Biochemist: The target is a NUDIX hydrolase from an unclassified Nocardiopsis, with this sequence: MSDPVIDLCVVLFREDGWVLLGERQNTGFQDGRYAIPGGGLEPGESVAQGAARELYEEVGVTVDPDTLHCAHVTHHRAPNGRTRIGFFFTAPEWEGTPVNREPHLCARLAWKDPDDLPENTIPFAADVIARIRAGERFSAHGWD

The starting design is a 64-residue minibinder: MSEEEERKREHSRRQFKRLWHDRDRSGMSEEDILQKVKDYMIEEGLSDDVILDLLEEFVAEMNR

Predicted complex (target, then binder):
């Protein structure tokens, strides 16, 4: 696997500033911990289109991809040399109420206070949320 | 096929795609992923013929 893995997320911030997280289960990675909902890029779509698609598939809310703001991009390198690029969008508005559409792979969705995230929040997810709130547009992880 | 069966098929495809997408960090082998999705499909009550069709679809996708 020589190409980076592309992760696509829409980070939903409620009007009070709370952020939507999902507790992973049955994925084989960081299960039992809260993460930002998201998924992979598929053939034939732009990253914004893919982020919107994943949001609907996992959370059941609809956004117009053209209204998404790309708030942060991550470039991660694992110790074994595998890489991932993450696109983290924010949305000014969306239609619908979040529901857990992937109950096999997500134990629950919850709105959480970004100033008091659960102790079982994936550290990477917490870091991205903090960087978005700080206005940082890019971060690199594991490149030293 | 029924709407319930189609929903279960689509759910199985999304589970496969999620596990496949994350394989670089979970360390799951192709066999592990296929077995996990197969177990899900059995638990959901999909017929043997449907399970075989979907597993063949997933193997084909792994080989692209």

Structural biologist: All the structures and shifts in binding here are computational predictions, not experimental observations.

Biochemist: Is predicted binding worse or better with R23→Y + D24→Q + R25→D?

Structural biologist: Much worse, and the model cannot place the binder reliably. In the starting design's first helix, D24 forms a salt bridge with target R84, R25 lies against target F29 and R84, and R23 only grazes target R82. Losing the bridge and the packing may be responsible, but the changes cannot be separated.

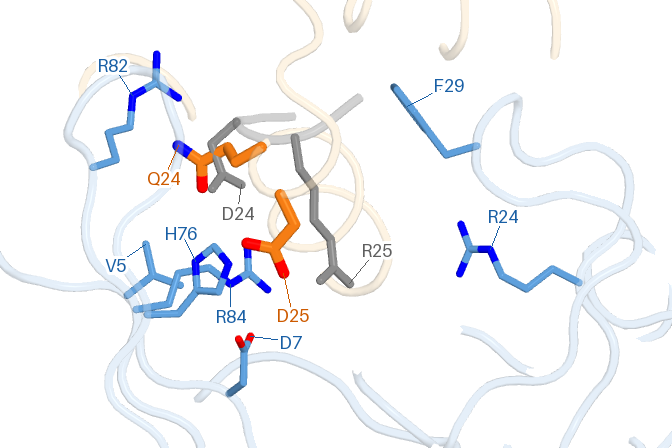
Binder changes R25→D + D24→Q near target F29, R82 and R84, with old side chains in gray, new ones in orange and target residues in blue. Each close-up shows one of several predicted models, with close polar atoms joined by dashes; the text counts only contacts that most of the models share.

Biochemist: Can S29→T be regarded as beneficial for engaging the target?

Structural biologist: No, it is predicted to be inconsequential. Neither serine nor threonine makes a lasting target contact from this binder loop. The starting design remains the baseline.

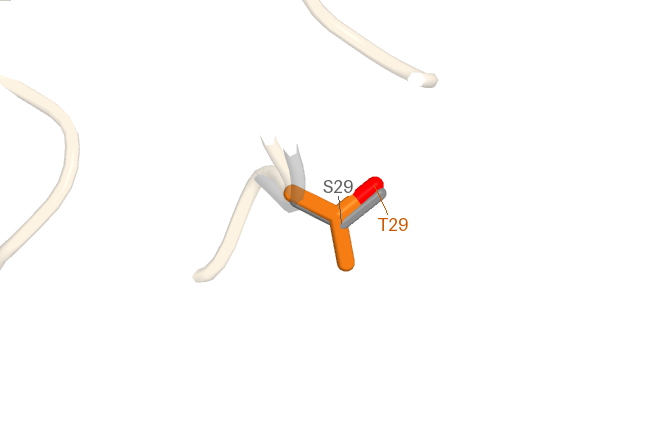
Binder change S29→T, with no target residue near enough to draw.

Biochemist: Does the H11→Y + Q15→M + Y40→F variant gain or lose affinity?

Structural biologist: It gains predicted affinity and becomes the baseline. In the first helix, H11 only brushes target R101, whereas Y11 rests on target P103 and H104, with a backbone hydrogen bond to the latter. M15 gives up glutamine's hydrogen bond to target H104 but still packs there and on L105. F40, in the second helix, keeps its contact with target H104. Better nonpolar coverage of this loop plausibly explains the joint gain.

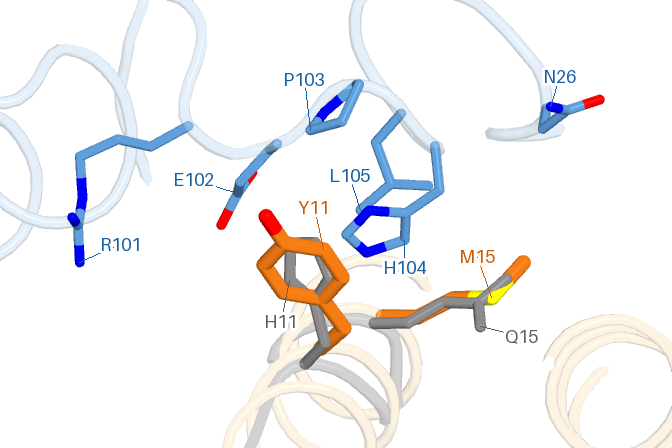
Binder changes Q15→M + H11→Y beside target P103, H104 and L105.

Biochemist: Would Y11→H + D22→N + F40→Y help or hurt the interaction?

Structural biologist: Hurt, according to the model. Binder position 11 loses its packing on target P103, and binder M15 slips off target H104, although Y40 still touches it. Neutral N22 trades aspartate's salt bridges with target R24 and R84 for a hydrogen bond to R84 and contact with F29. Either patch could account for the decline.

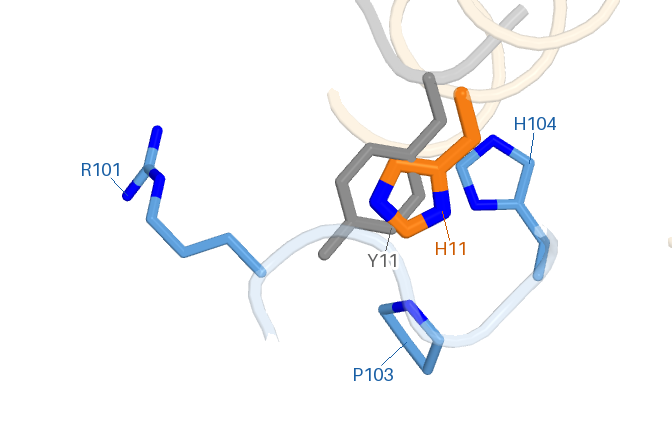
Binder change Y11→H beside target R101, P103 and H104.

Biochemist: Is binding worse or better with E10→P + R14→I + R18→P?

Structural biologist: Far worse in the prediction, with no dependable bound arrangement. Baseline E10 has no steady partner, but R14 and R18 both pair with target E102. The variant removes those positive charges and puts prolines, which tend to break helices, into the main binding helix. Both effects may contribute.

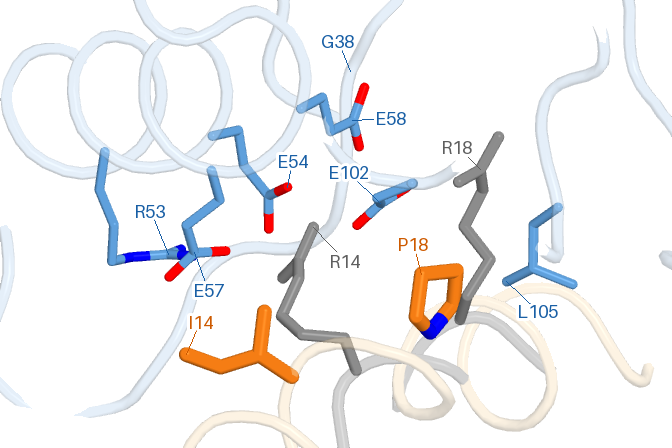
Binder changes R14→I + R18→P near target E57, E58, E102 and L105.

Biochemist: Can M15→H + R18→N + R25→Y be considered beneficial?

Structural biologist: No, it is predicted to be strongly detrimental. H15 still meets target H104 and L105, and Y25 adds contacts with target H76, A78 and P79. N18, however, offers target E102 a hydrogen bond in place of a salt bridge. That lost charge is one possible cause, and the wider footprint does not rescue the variant.

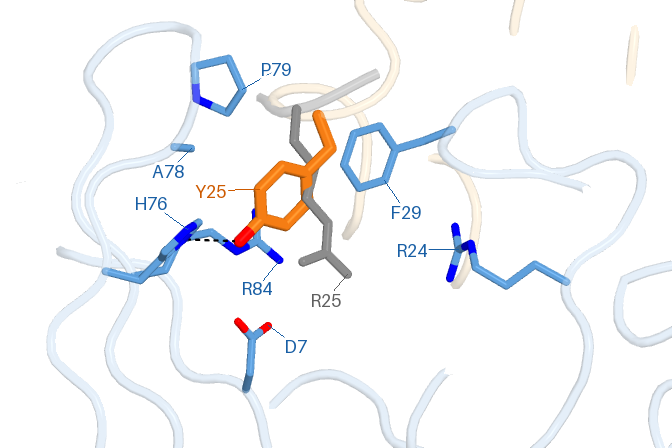
Binder change R25→Y among target F29, H76, A78, P79 and R84.

Biochemist: Explain whether H21→R gains or loses affinity against the baseline.

Structural biologist: It loses a great deal of predicted affinity. H21, on the first helix, fits against target V5, G39 and G40 and hydrogen-bonds to D7 and R84. Arginine forms a salt bridge with target D7 but brings a positive charge next to R84. I infer that this site suits a compact ring that can both donate and accept hydrogen bonds.

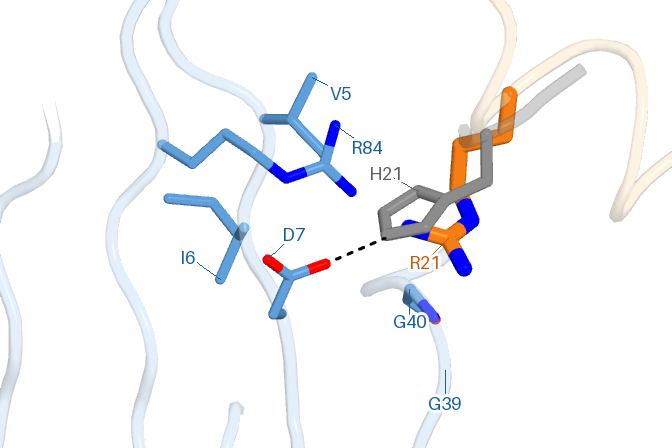
Binder change H21→R among target V5, D7, G39, G40 and R84.

Biochemist: Would R14→Q + S26→D + K36→R help or hurt?

Structural biologist: Hurt badly, as modelled. Q14 hydrogen-bonds to target H104 but forfeits the salt bridge with E102. Binder position 26 shifts from target G28 to F29, and position 36 from target N26 to T27. Binder D22 and D24 also lose their respective bridges to target R24 and R84, though D24 gains one to target R82. The disturbed charge pairing may explain the loss.

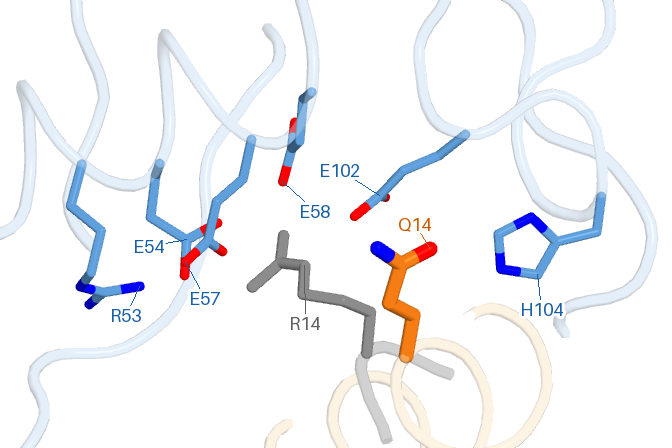
Binder change R14→Q near target E57, E102 and H104.

Biochemist: Is binding worse or better with K17→Y?

Structural biologist: It is predicted to be worse. K17, on the first helix, forms a salt bridge with target E42, while tyrosine finds no steady partner. That suggests the charge pair is useful.

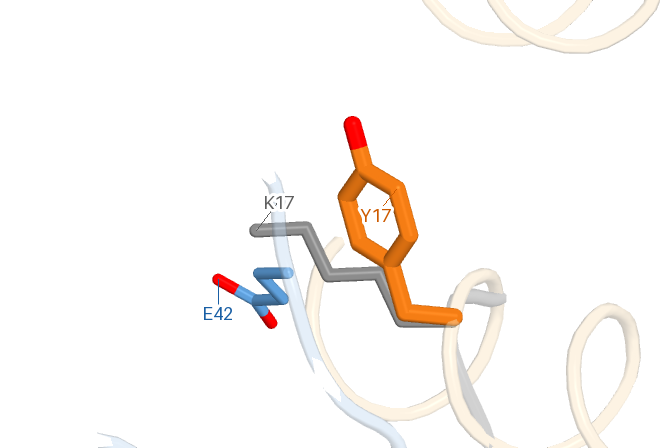
Binder change K17→Y beside target E42.

Biochemist: Can E10→R + R25→K + M28→L + K36→R be regarded as beneficial?

Structural biologist: Yes, the model finds it beneficial, and all four changes enter the baseline. The contacts do not clearly say why. K25 keeps the packing on target F29 and R84 without arginine's closeness to target R24, perhaps easing repulsion, and binder R18 gains a hydrogen bond to the backbone of target G38. Yet R10 now sits near the like-charged target R101, and L28 and R36 only skim the surface.

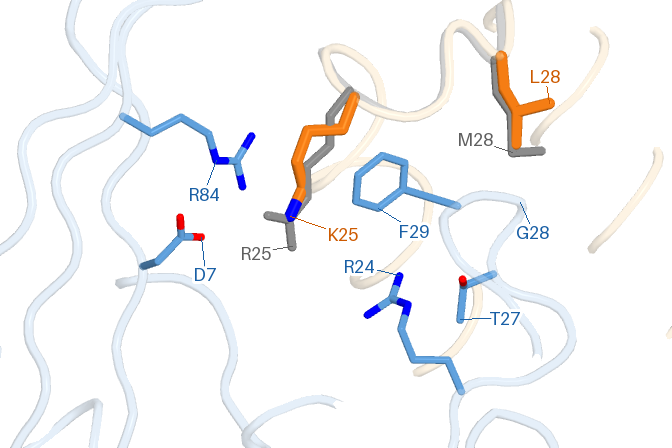
Binder changes R25→K + M28→L near target R24, T27, F29 and R84.

Biochemist: Does the D22→E variant gain or lose affinity?

Structural biologist: It gains computed affinity, and E22 is carried forward. Aspartate at this first-helix position bridges to target R24 and R84 but lies close to the negative D7. Glutamate keeps only the bridge to target R24 and avoids D7. Its extra methylene seems to place the charge more comfortably.

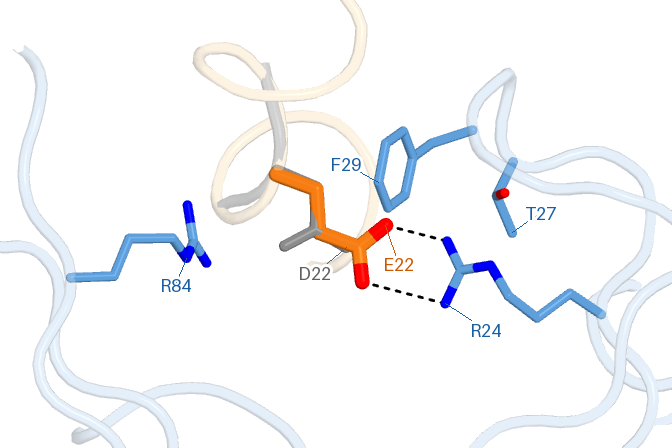
Binder change D22→E near target R24, T27, F29 and R84.

Biochemist: Would M15→H + R18→F + H21→D + D24→Y help or hurt?

Structural biologist: Hurt severely, in a prediction that yields no trustworthy complex. The changes remove the side chains linking binder R18 to target E58, H21 to target D7 and R84, and D24 to target R84, along with the methionine on target L105. D21 might also repel target D7, but the new contacts are unknown.

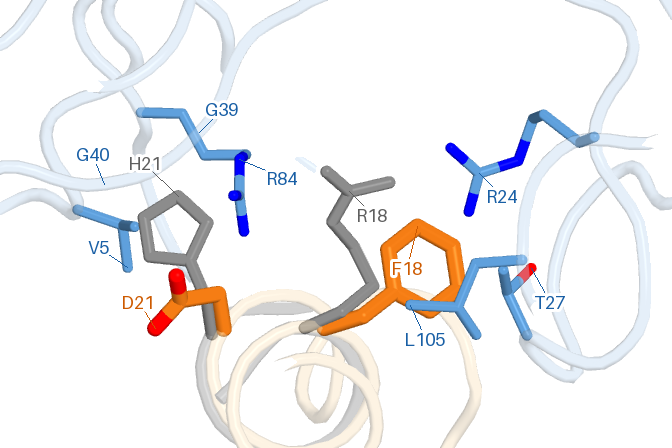
Binder changes R18→F + H21→D, laid onto the baseline pose near target R24, G39, G40, R84 and L105.

Biochemist: Is binding worse or better with R18→F + L19→F + K25→M?

Structural biologist: Predicted binding is much worse. Both phenylalanines lie against target T27 and L105, and M25 extends to target H76 and A78. But position 18 loses its salt bridge with target E58, and binder Y11 loses its packing on target P103 and its hydrogen bond to H104. The added hydrophobic contact apparently cannot compensate.

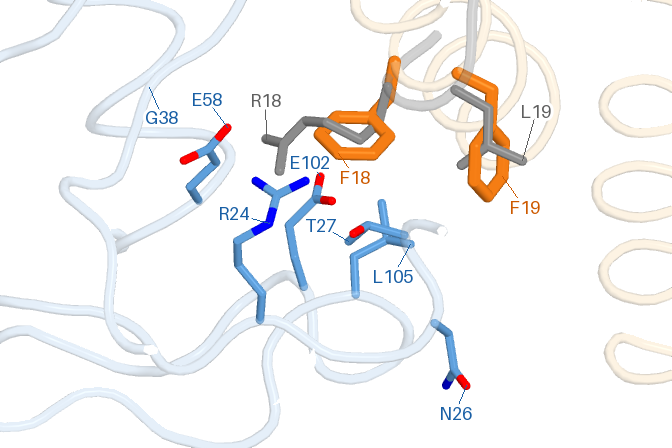
Binder changes R18→F + L19→F near target T27, E58 and L105.

Biochemist: Can K17→R be counted as beneficial?

Structural biologist: No, it is detrimental in the model. Arginine keeps the charge but hardly touches target E42, where lysine makes a salt bridge. Taken with the tyrosine result, this suggests that position 17 needs a positive group with the appropriate geometry.

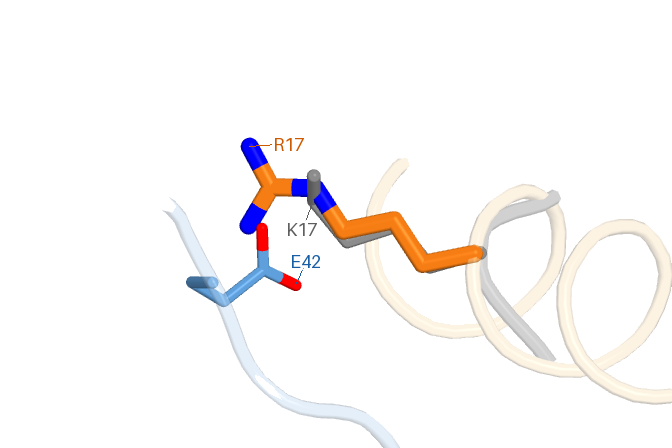
Binder change K17→R beside target E42.

Biochemist: Explain whether R14→N + H21→Y + E22→M + R36→A gains or loses affinity.

Structural biologist: It is expected to lose heavily, and no convincing binding mode emerges. In the current baseline, R14 pairs with target E54, E57, E58 and E102, H21 bonds to target D7 and R84, and E22 pairs with target R24. R36 is peripheral. Replacing so many polar anchors together probably leaves too little to orient the helix.

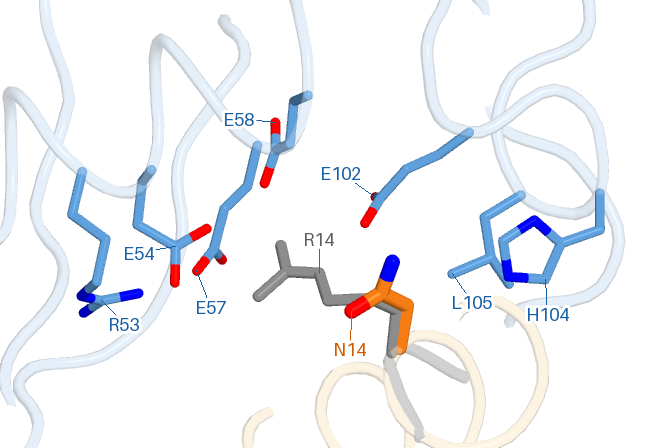
Binder change R14→N, laid onto the baseline pose near target E54, E57, E58 and E102.

Biochemist: Would R18→Q + L19→F + H21→A help or hurt?

Structural biologist: Hurt greatly, by the prediction. Q18 makes only glancing contacts, with no bridge to target E58. A21 has a backbone hydrogen bond to target R84 but lacks histidine's contacts with D7, G39 and G40. F19 adds target L105, while binder Y11 again loosens from target P103 and H104. Both F19 variants also replace R18, so phenylalanine's own effect is unresolved.

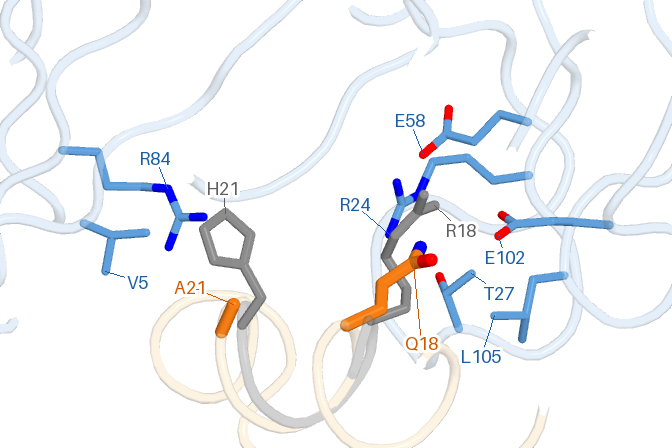
Binder changes R18→Q + H21→A near target E58, R84, E102 and L105.

Biochemist: Is binding worse or better with S12→A + L19→M + L28→F + F40→D?

Structural biologist: Worse, as computed. Position 12 stays out of contact, M19 touches target T27 as leucine does, and F28 in the binder loop settles on target G28. D40 loses phenylalanine's contact with target H104, a plausible cause that this variant does not isolate.

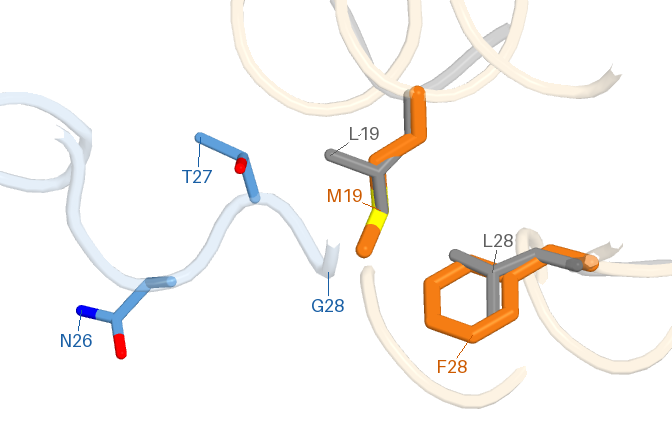
Binder changes L19→M + L28→F beside target N26, T27 and G28.

Biochemist: Can Y11→H + E22→N + K25→R + F40→Y be regarded as beneficial?

Structural biologist: No, it is predicted to be detrimental. H11 gains a hydrogen bond to the backbone of target R101 but leaves P103. N22 contacts target T27 and F29 instead of pairing with R24, and binder R25 brings positive charge back near that same target arginine. Y40 still meets target H104. Poorer packing and charge matching may share the blame.

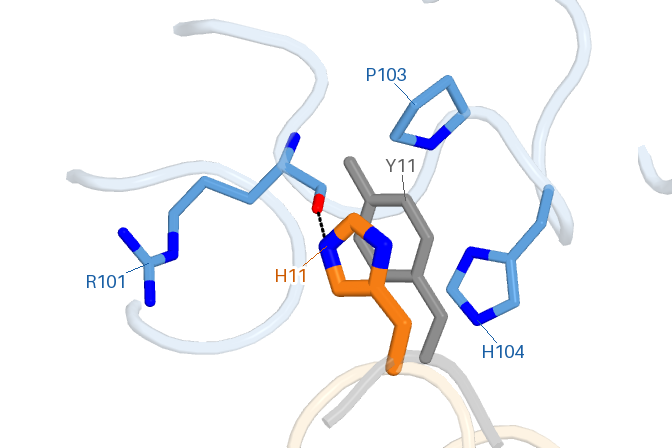
Binder change Y11→H near target R101, P103 and H104.

Biochemist: Does R14→H gain or lose affinity compared with the baseline?

Structural biologist: It loses predicted affinity. Histidine packs against target E102 and hydrogen-bonds to it, but arginine's salt bridges with target E54, E57, E58 and E102 disappear. A shorter, mostly neutral side chain seems less suited to this acidic patch.

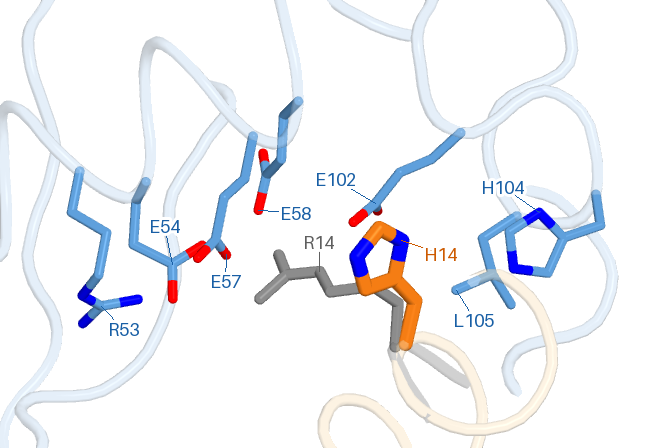
Binder change R14→H among target E54, E57, E58 and E102.

Biochemist: Which design comes out best overall?

Structural biologist: The one carrying E10→R + H11→Y + Q15→M + D22→E + R25→K + M28→L + K36→R + Y40→F. Its predicted binding is far better than the starting design's, and its interface is modelled with confidence. Its sequence is: MSEEEERKRRYSRRMFKRLWHERDKSGLSEEDILQRVKDFMIEEGLSDDVILDLLEEFVAEMNR

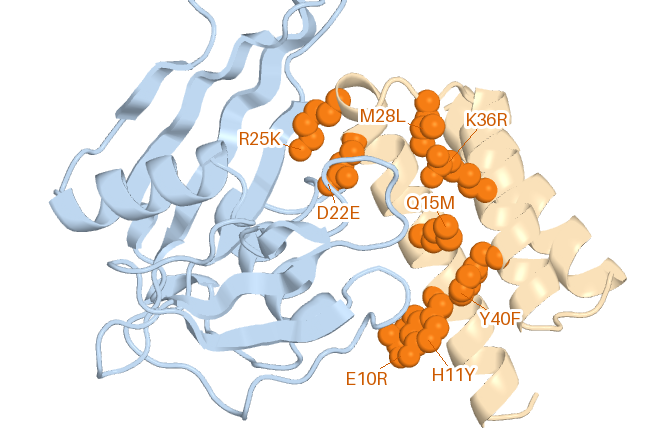
The whole final complex, with the target in pale blue, the binder in pale orange and side chains that differ from the start as orange spheres.

Biochemist: What does this target want from a binder?

Structural biologist: The predictions favor one main helix with well-placed polar groups. Single changes give the clearest support for arginine at 14 facing the target's glutamate cluster, lysine at 17 for target E42, histidine at 21 between target D7 and R84, and glutamate at 22 for target R24.

Combined changes suggest, less firmly, keeping arginine at 18 by target E58, aspartate at 24 by target R84, and lysine at 25 along target F29. They also favor covering the target's P103–L105 loop with tyrosine at 11, methionine at 15 and phenylalanine at 40.

The predictions argue against prolines in the binding helix, aspartate at 40, and trading the charged anchors for neutral or bulky hydrophobic residues, even when those touch more of the target. Swaps that preserve charge also need care, because reach and shape appear to decide whether a charge meets its partner.